Biochemist: The target is a DUF1653 domain-containing protein from Lachnospiraceae: METLKRNFTSGDIVKHFKRETVDRNSSTYLYKIIGVATHTETREPMMVYQALYGDCQIYVRPYEMFMEKVDTKKYPDIKQLYRFEKIKLSEKEKENINITYGIDL

The starting minibinder is: MKFKDLSPERKAQKRRQLKSLKAMLPGDEKFKDDDGEEIPAGFSEEELAEIAKEVFTPDELEQLIKEDE

Computed backbone of the complex, before any changes:
Amino acid sequence: METLKRNFTSGDIVKHFKRETVDRNSSTYLYKIIGVATHTETREPMMVYQALYGDCQIYVRPYEMFMEKVDTKKYPDIKQLYRFEKIKLSEKEKENINITYGIDL
Amino acid sequence: MKFKDLSPERKAQKRRQLKSLKAMLPGDEKFKDDDGEEIPAGFSEEELAEIAKEVFTPDELEQLIKEDE
Repeated sequence: METLKRNFTSGDIVKHFKRETVDRNSSTYLYKIIGVATHTETREPMMVYQALYGDCQIYVRPYEMFMEKVDTKKYPDIKQLYRFEKIKLSEKEKENINITYGIDL
Repeated sequence: MKFKDLSPERKAQKRRQLKSLKAMLPGDEKFKDDDGEEIPAGFSEEELAEIAKEVFTPDELEQLIKEDE
């Protein structure tokens, strides 16, 4: 808990906690941080991120919810502490994502 | 690589991604987070323009906007 830097910047790669339930040979449940935008009505900061799998869709989540810990009551077998955690990809992994999805990392 | 040189599959992906961004403007559509939970629309055009610049190359954005007109 202590050593993770929880500051996300554009271009960071994160893993969603469900990634530990899938084959590590894919980029499923990996996302690229796009940035933070302000919701005009609620004035809440919203994290914007792009899936590195499937249709590579863009998602939005309230910043505070993006930063939350995994709900251990709902997901008792999950080992990851936070819903999203930074990850560093090897050059080979970045190349594979680029070839497969056309996304530069 | 230019938008015109993308495969039909990649072009379709880019179109779906643009549609998702446009749904973030105020309107009747709701969009979802990665868990499928509904998120209220309500970003300004200025905010979306900045997001689009991070998602698309200038060429891609130009071509996608032309298709949408």

Structural biologist: All structures and shifts in binding here are computed, not measured.

Biochemist: Binder F43 touches target A37, T38, H39, M46 and V60, I51 touches target V48, and E54 target I34. Do F43L, I51N and E54Y improve or worsen binding?

Structural biologist: They greatly improve predicted binding, making this mutant the running best. L43 keeps those contacts except T38, N51 shifts to target I34 and G35, and Y54 adds target S10 and a backbone hydrogen bond to target K32. Leucine may fit its largely hydrophobic patch better, but the credit is shared.

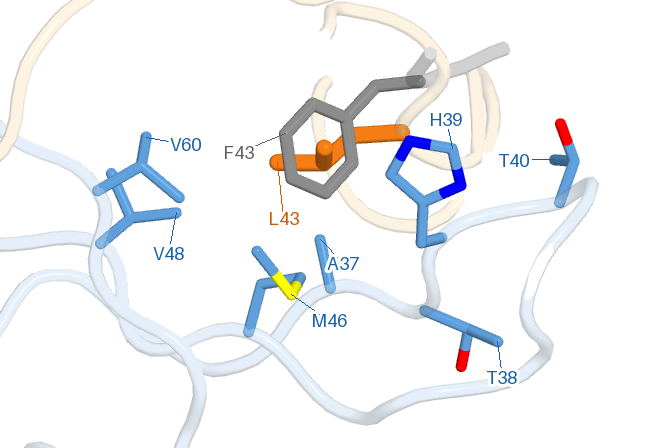
F43L near target A37, H39, M46 and V60, with the old side chain gray, the new orange and the target blue. These views use one predicted model apiece and draw its polar contacts as dashes; only those that persist from model to model count as bonds in the text.

Biochemist: Binder D34 bonds to target H16, Y49 and R83, G42's backbone to target T40, and V55 touches target I34 and I58. Summarise the consequence of D34G, G42E and V55L.

Structural biologist: Sharply reduced predicted binding, with no reliable placement. Glycine probably forfeits aspartate's polar network, while glutamate may strain the loop.

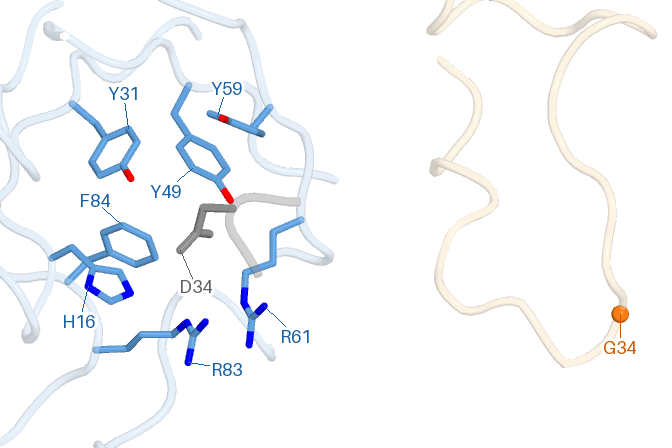
D34G laid onto the earlier pose, near target H16, Y49 and R83.

Biochemist: Binder K32 grazes target Y59 and V60, E47 touches target A37 and hydrogen-bonds to T38, and N51 meets target I34 and G35. Do K32V, E47L and N51I leave binding intact?

Structural biologist: No, predicted binding is badly impaired. I51 touches target I34 and V48, while L47 keeps only target A37. The lost hydrogen bonds may be costly.

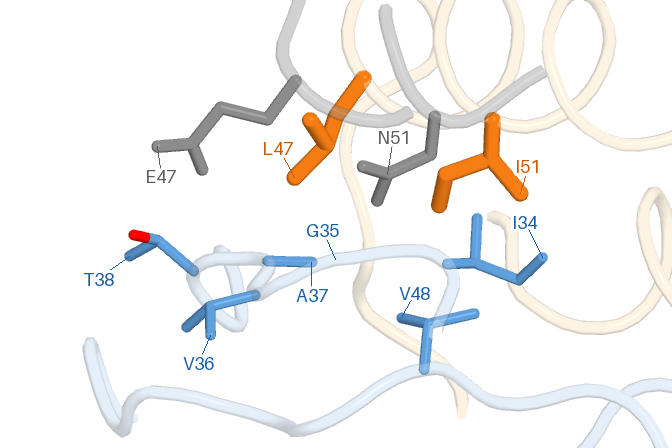
N51I and E47L near target I34, A37, T38 and V48.

Biochemist: Binder L43 rests against target A37, H39, M46 and V60, and Y54 against target S10 and I34. Say whether L43F with Y54N raises binding.

Structural biologist: It doesn't; predicted binding falls steeply. F43 trades target V60 for T38, and binder M24 and I39 lose hydrophobic contacts. N54's new hydrogen bonds to target S10 and I34 apparently cannot compensate.

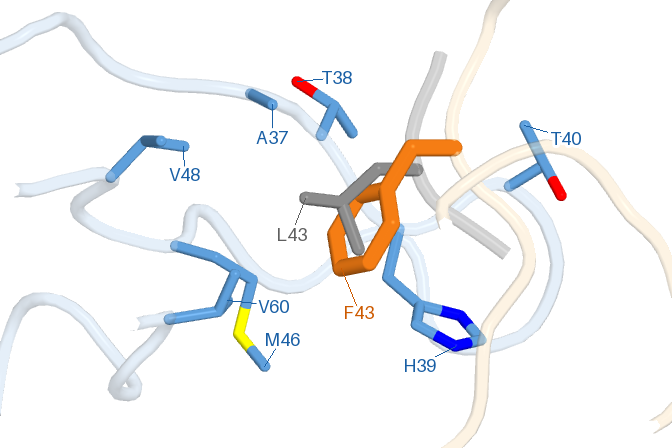
L43F near target T38, M46 and V60.

Biochemist: Binder F31 touches target V60, D35 pairs with target R61 and R83, and A41's backbone bonds to target H39. Are F31R, D35G and A41E likely to strengthen binding?

Structural biologist: No, they are predicted to weaken it greatly, leaving the pose uncertain. Losing the salt bridges and putting charge beside a valine could both hurt.

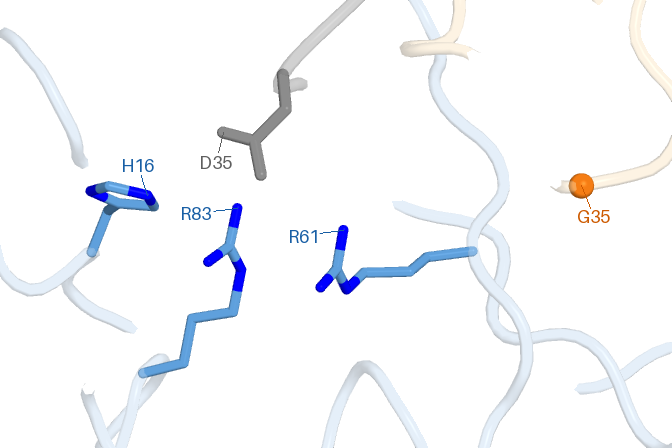
D35G laid onto the earlier pose, near target H16, R61 and R83.

Biochemist: Binder L43 reaches target V60, and E47 bonds to target T38. Is binding impaired by L43F with E47I?

Structural biologist: Yes, severely, in the prediction. F43 again misses target V60, and I47 keeps only target A37. Poorer packing probably compounds the missing hydrogen bonds.

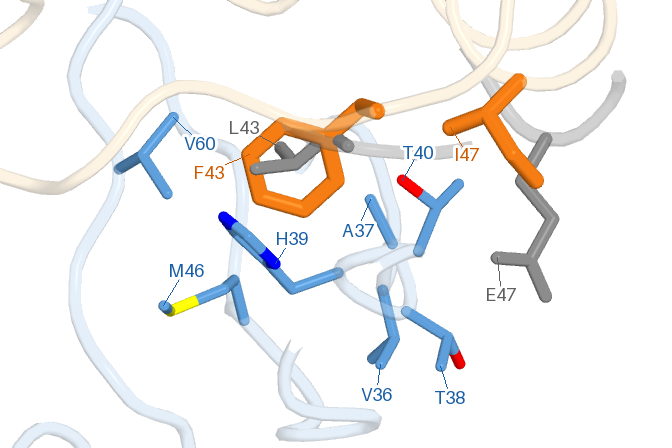
L43F and E47I near target A37, T38 and V60.

Biochemist: Binder Q17 contacts target C56 and I58, M24 touches target V48, I58 and V60, and L43 shares that V60. Do Q17L, M24F and L43Y improve or worsen binding?

Structural biologist: They worsen predicted binding greatly, and no convincing complex emerges. The aromatic rings may crowd a surface that suits slimmer side chains.

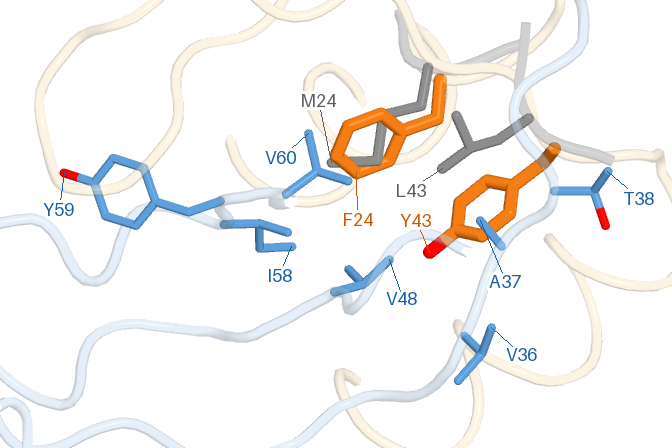
L43Y and M24F near target A37, V48, I58 and V60.

Biochemist: Binder Q13 only skims target D55, C56 and Y101, as binder K32 does target Y59 and V60. Summarise the consequence of Q13E with K32R.

Structural biologist: Much reduced predicted binding, without a dependable pose. Glutamate might repel target D55, but such faint contacts don't explain the drop.

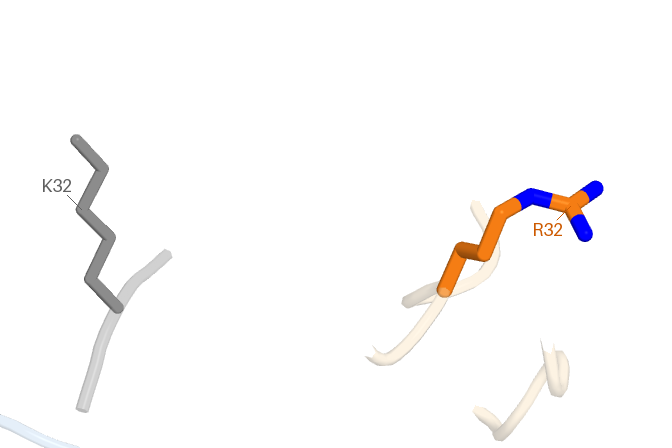
K32R laid onto the earlier pose, with no target residue close enough to draw.

Biochemist: Binder D34 bonds to target H16, Y49 and R83, E47 to target T38, and Y54 touches target S10 and I34. Do D34P, E47L and Y54N leave binding intact?

Structural biologist: No, predicted binding suffers heavily. P34 touches target Y31, Y49 and Y59, L47 touches target A37 and T38, and N54 bonds to target I34's backbone. Nonpolar contact seems a poor substitute for the acids' bonds.

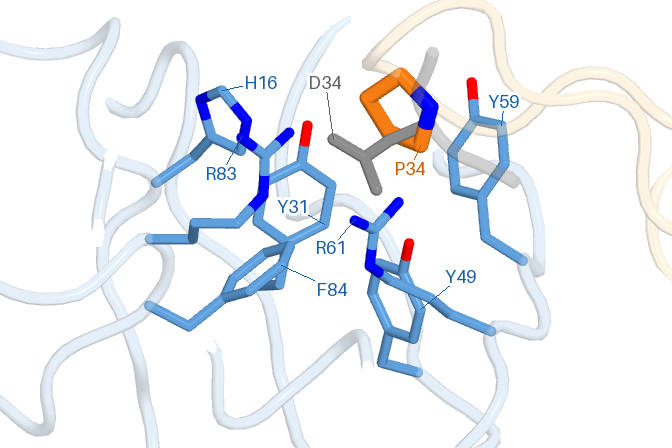
D34P near target Y31, Y49 and Y59.

Biochemist: Binder L43 lies against target M46 and V60, and E47 bonds to target T38. Say whether L43K with E47D raises binding.

Structural biologist: It doesn't; predicted binding is far lower and the placement unresolved. Lysine brings charge to a hydrophobic patch, and aspartate may be too short to reach target T38.

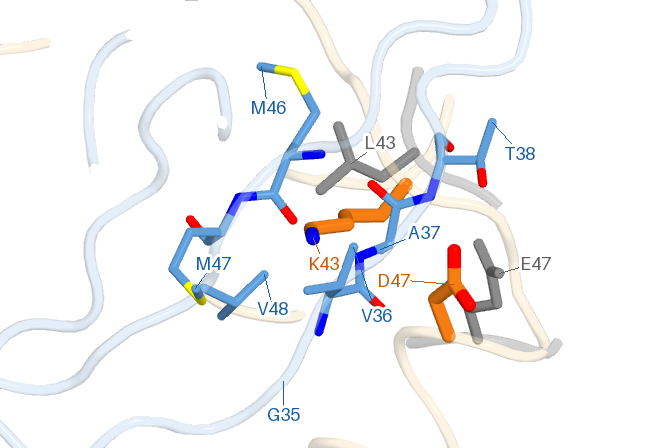
L43K and E47D laid onto the earlier pose, near target A37, T38 and M46.

Biochemist: Binder R16 has no lasting contact, while I39 and L43 both touch target V60. Are R16H, I39Q and L43F likely to strengthen binding?

Structural biologist: No, expect much weaker binding, with no settled pose. Disturbed hydrophobic packing around target V60 is a plausible cause.

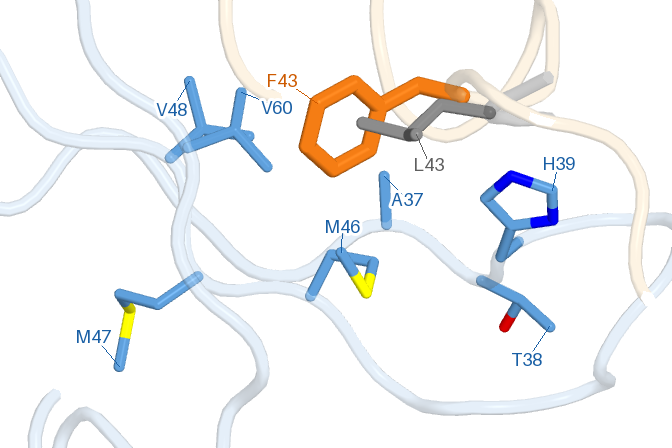
L43F laid onto the earlier pose, near target M46 and V60.

Biochemist: Binder Q17 touches target I58 and bonds to C56's backbone, while binder S44 pairs backbones with target T38. Is binding impaired by Q17L with S44N?

Structural biologist: Not at all; predicted binding is enhanced, and this becomes the running best. L17 keeps only target I58, N44 retains the backbone pairing, and binder Q13 and R16 gain bonds to the backbones of target Y101 and D55. Leucine may suit its hydrophobic neighbour, though neither change is isolated. The earlier Q17L mutant therefore probably suffered from its aromatics.

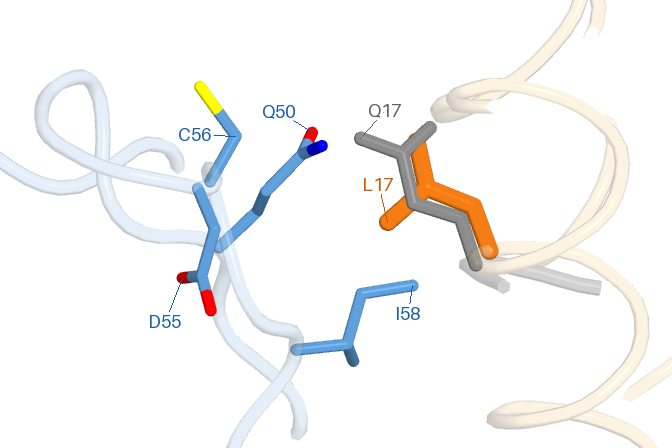
Q17L near target D55, C56 and I58.

Biochemist: Binder K14 bonds to target G102's backbone, and L43 still touches target A37, H39, M46 and V60. Do K14F and L43F improve or worsen binding?

Structural biologist: They worsen predicted binding markedly, with no trustworthy arrangement. Phenylalanine cannot supply lysine's hydrogen bond and may again fit poorly at 43.

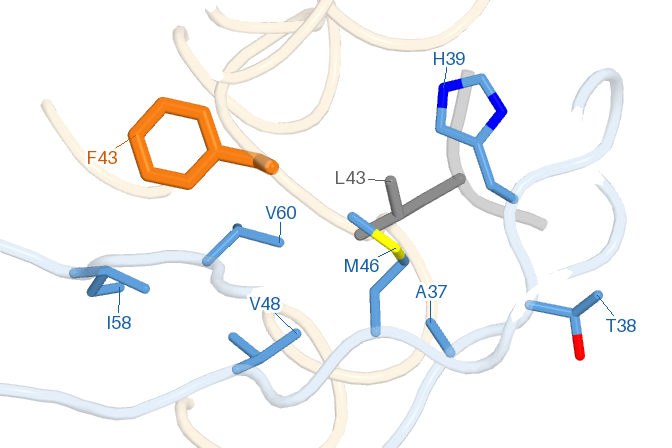
L43F laid onto the earlier pose, near target A37, H39 and V60.

Biochemist: Binder Q13 bonds to target Y101, D34 to target H16, Y49 and R83, and E47 to target T38. Summarise the consequence of Q13K, D34L and E47W.

Structural biologist: Strongly reduced predicted binding. L34 meets target Y31, Y59 and F84, and W47 covers target G35 through A37 and V48, bonding to V36's backbone. Losing the original polar bonds probably outweighs these gains.

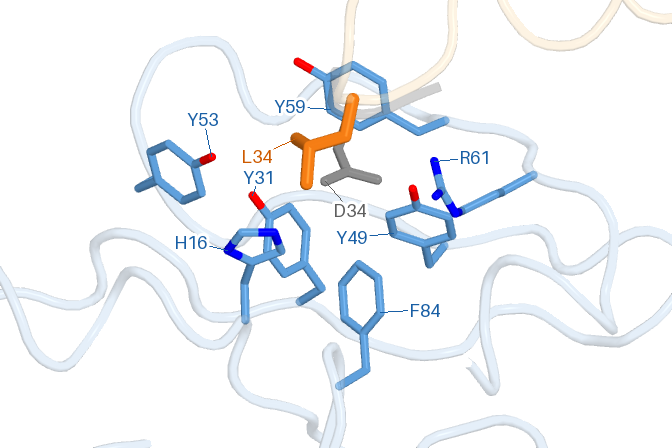
D34L near target Y31, Y59 and F84.

Biochemist: Binder D33 forms a salt bridge with target R61, E47 bonds to target T38, and Y54 leans on target S10 and I34. Do D33V, E47L and Y54N leave binding intact?

Structural biologist: No, modelled binding is far weaker. V33 scarcely reaches target R61, L47 touches target T38 without bonding, and N54 swaps packing for hydrogen bonds. Binder D34 also loses bonds, suggesting the acidic stretch loosens.

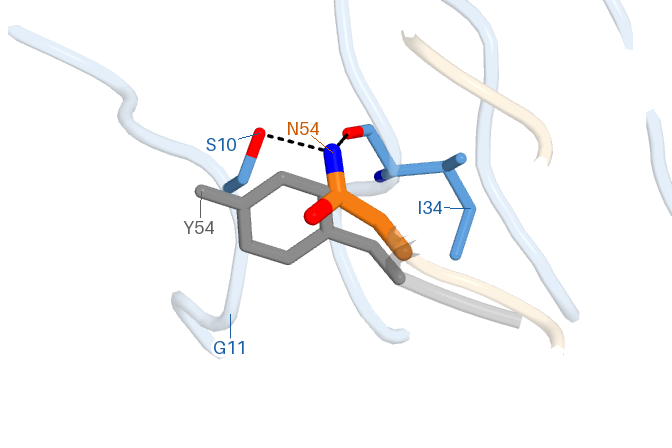
Y54N near target S10, G11 and I34.

Biochemist: Binder R16 bonds to target D55's backbone, M24 touches target I58 and V60, and N44 pairs backbones with target T38. Say whether R16N, M24Y and N44S raise binding.

Structural biologist: They don't; predicted binding drops sharply, with no clear docking. Serine made the same backbone bond earlier, so I suspect tyrosine's bulk or the lost arginine.

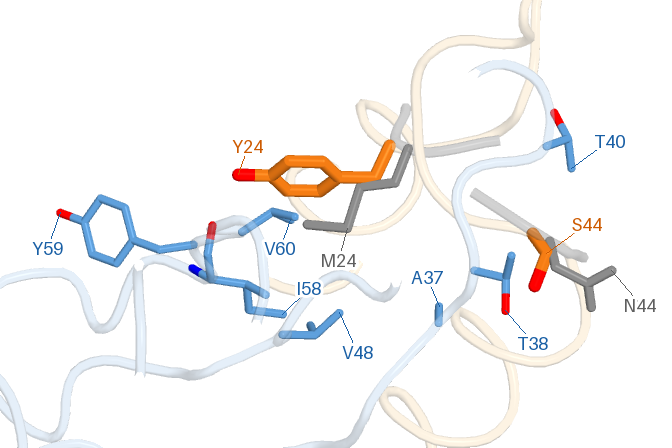
M24Y and N44S laid onto the earlier pose, near target T38, I58 and V60.

Biochemist: With binder M24 against target I58 and V60, and E47 bonded to target T38, are M24L and E47F likely to strengthen binding?

Structural biologist: No, they are predicted to weaken it, though less drastically. L24 hardly reaches the target, while F47 spreads over target I34 through A37 and V48, perhaps partly offsetting its lost hydrogen bonds.

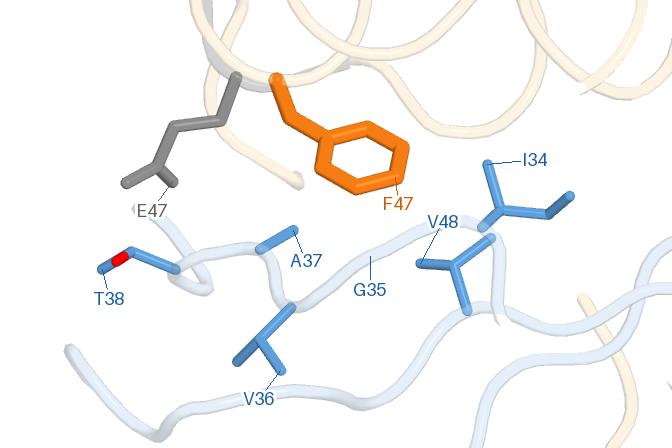
E47F near target I34, V36, A37 and V48.

Biochemist: Binder N51, Y54 and V55 all touch target I34. Is binding impaired by N51I, Y54N and V55P?

Structural biologist: Yes, the predicted loss is large and the pose indeterminate. Proline may distort the binder's second helix, while asparagine gives up tyrosine's broad surface.

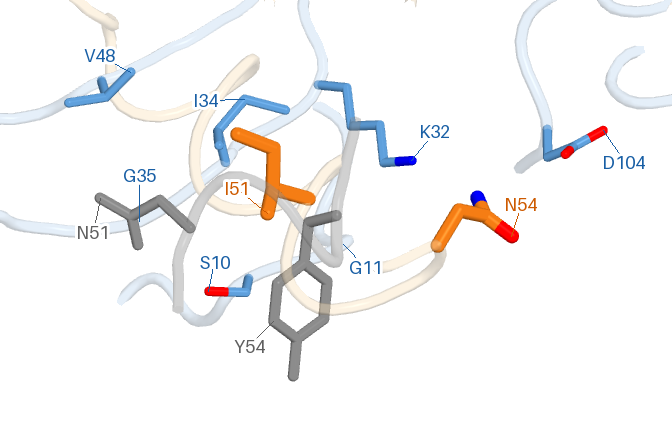
N51I and Y54N laid onto the earlier pose, near target S10, I34 and G35.

Biochemist: Which design is best overall?

Structural biologist: The one carrying F43L, I51N, E54Y, Q17L and S44N, with a confidently modelled interface and far better predicted binding than the start: MKFKDLSPERKAQKRRLLKSLKAMLPGDEKFKDDDGEEIPAGLNEEELAENAKYVFTPDELEQLIKEDE

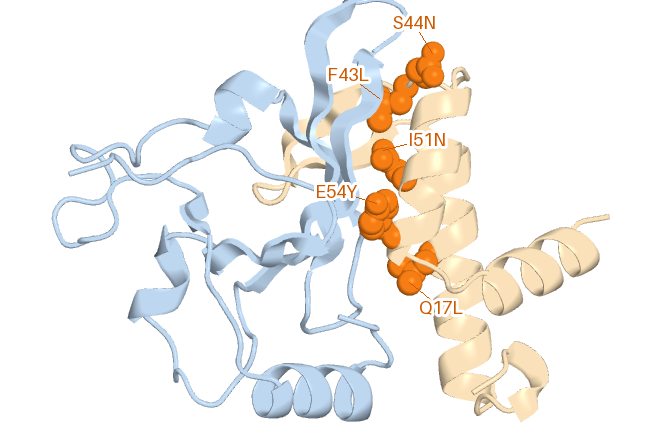
The final complex, target pale blue and binder pale orange, with side chains that differ from the start as orange spheres.

Biochemist: What does this target want from a binder?

Structural biologist: The predictions favor acids at binder 33 to 35, facing target H16, Y49, R61 and R83, and glutamate at 47 to hydrogen-bond with target T38. They favor nonaromatic hydrophobic side chains in between: binder L43 against target A37, M46 and V60, and binder L17, L21 and M24 around target I58. Binder N51, Y54 and V55 cover target I34, while the backbone of binder 40 to 44 bonds to target T38 through T40.

They disfavor aromatics at binder 24 or 43, charge in the hydrophobic patch, proline at 55, and trading the bonded acids for nonpolar contact. Since every mutant combines changes, each single-position preference remains an inference.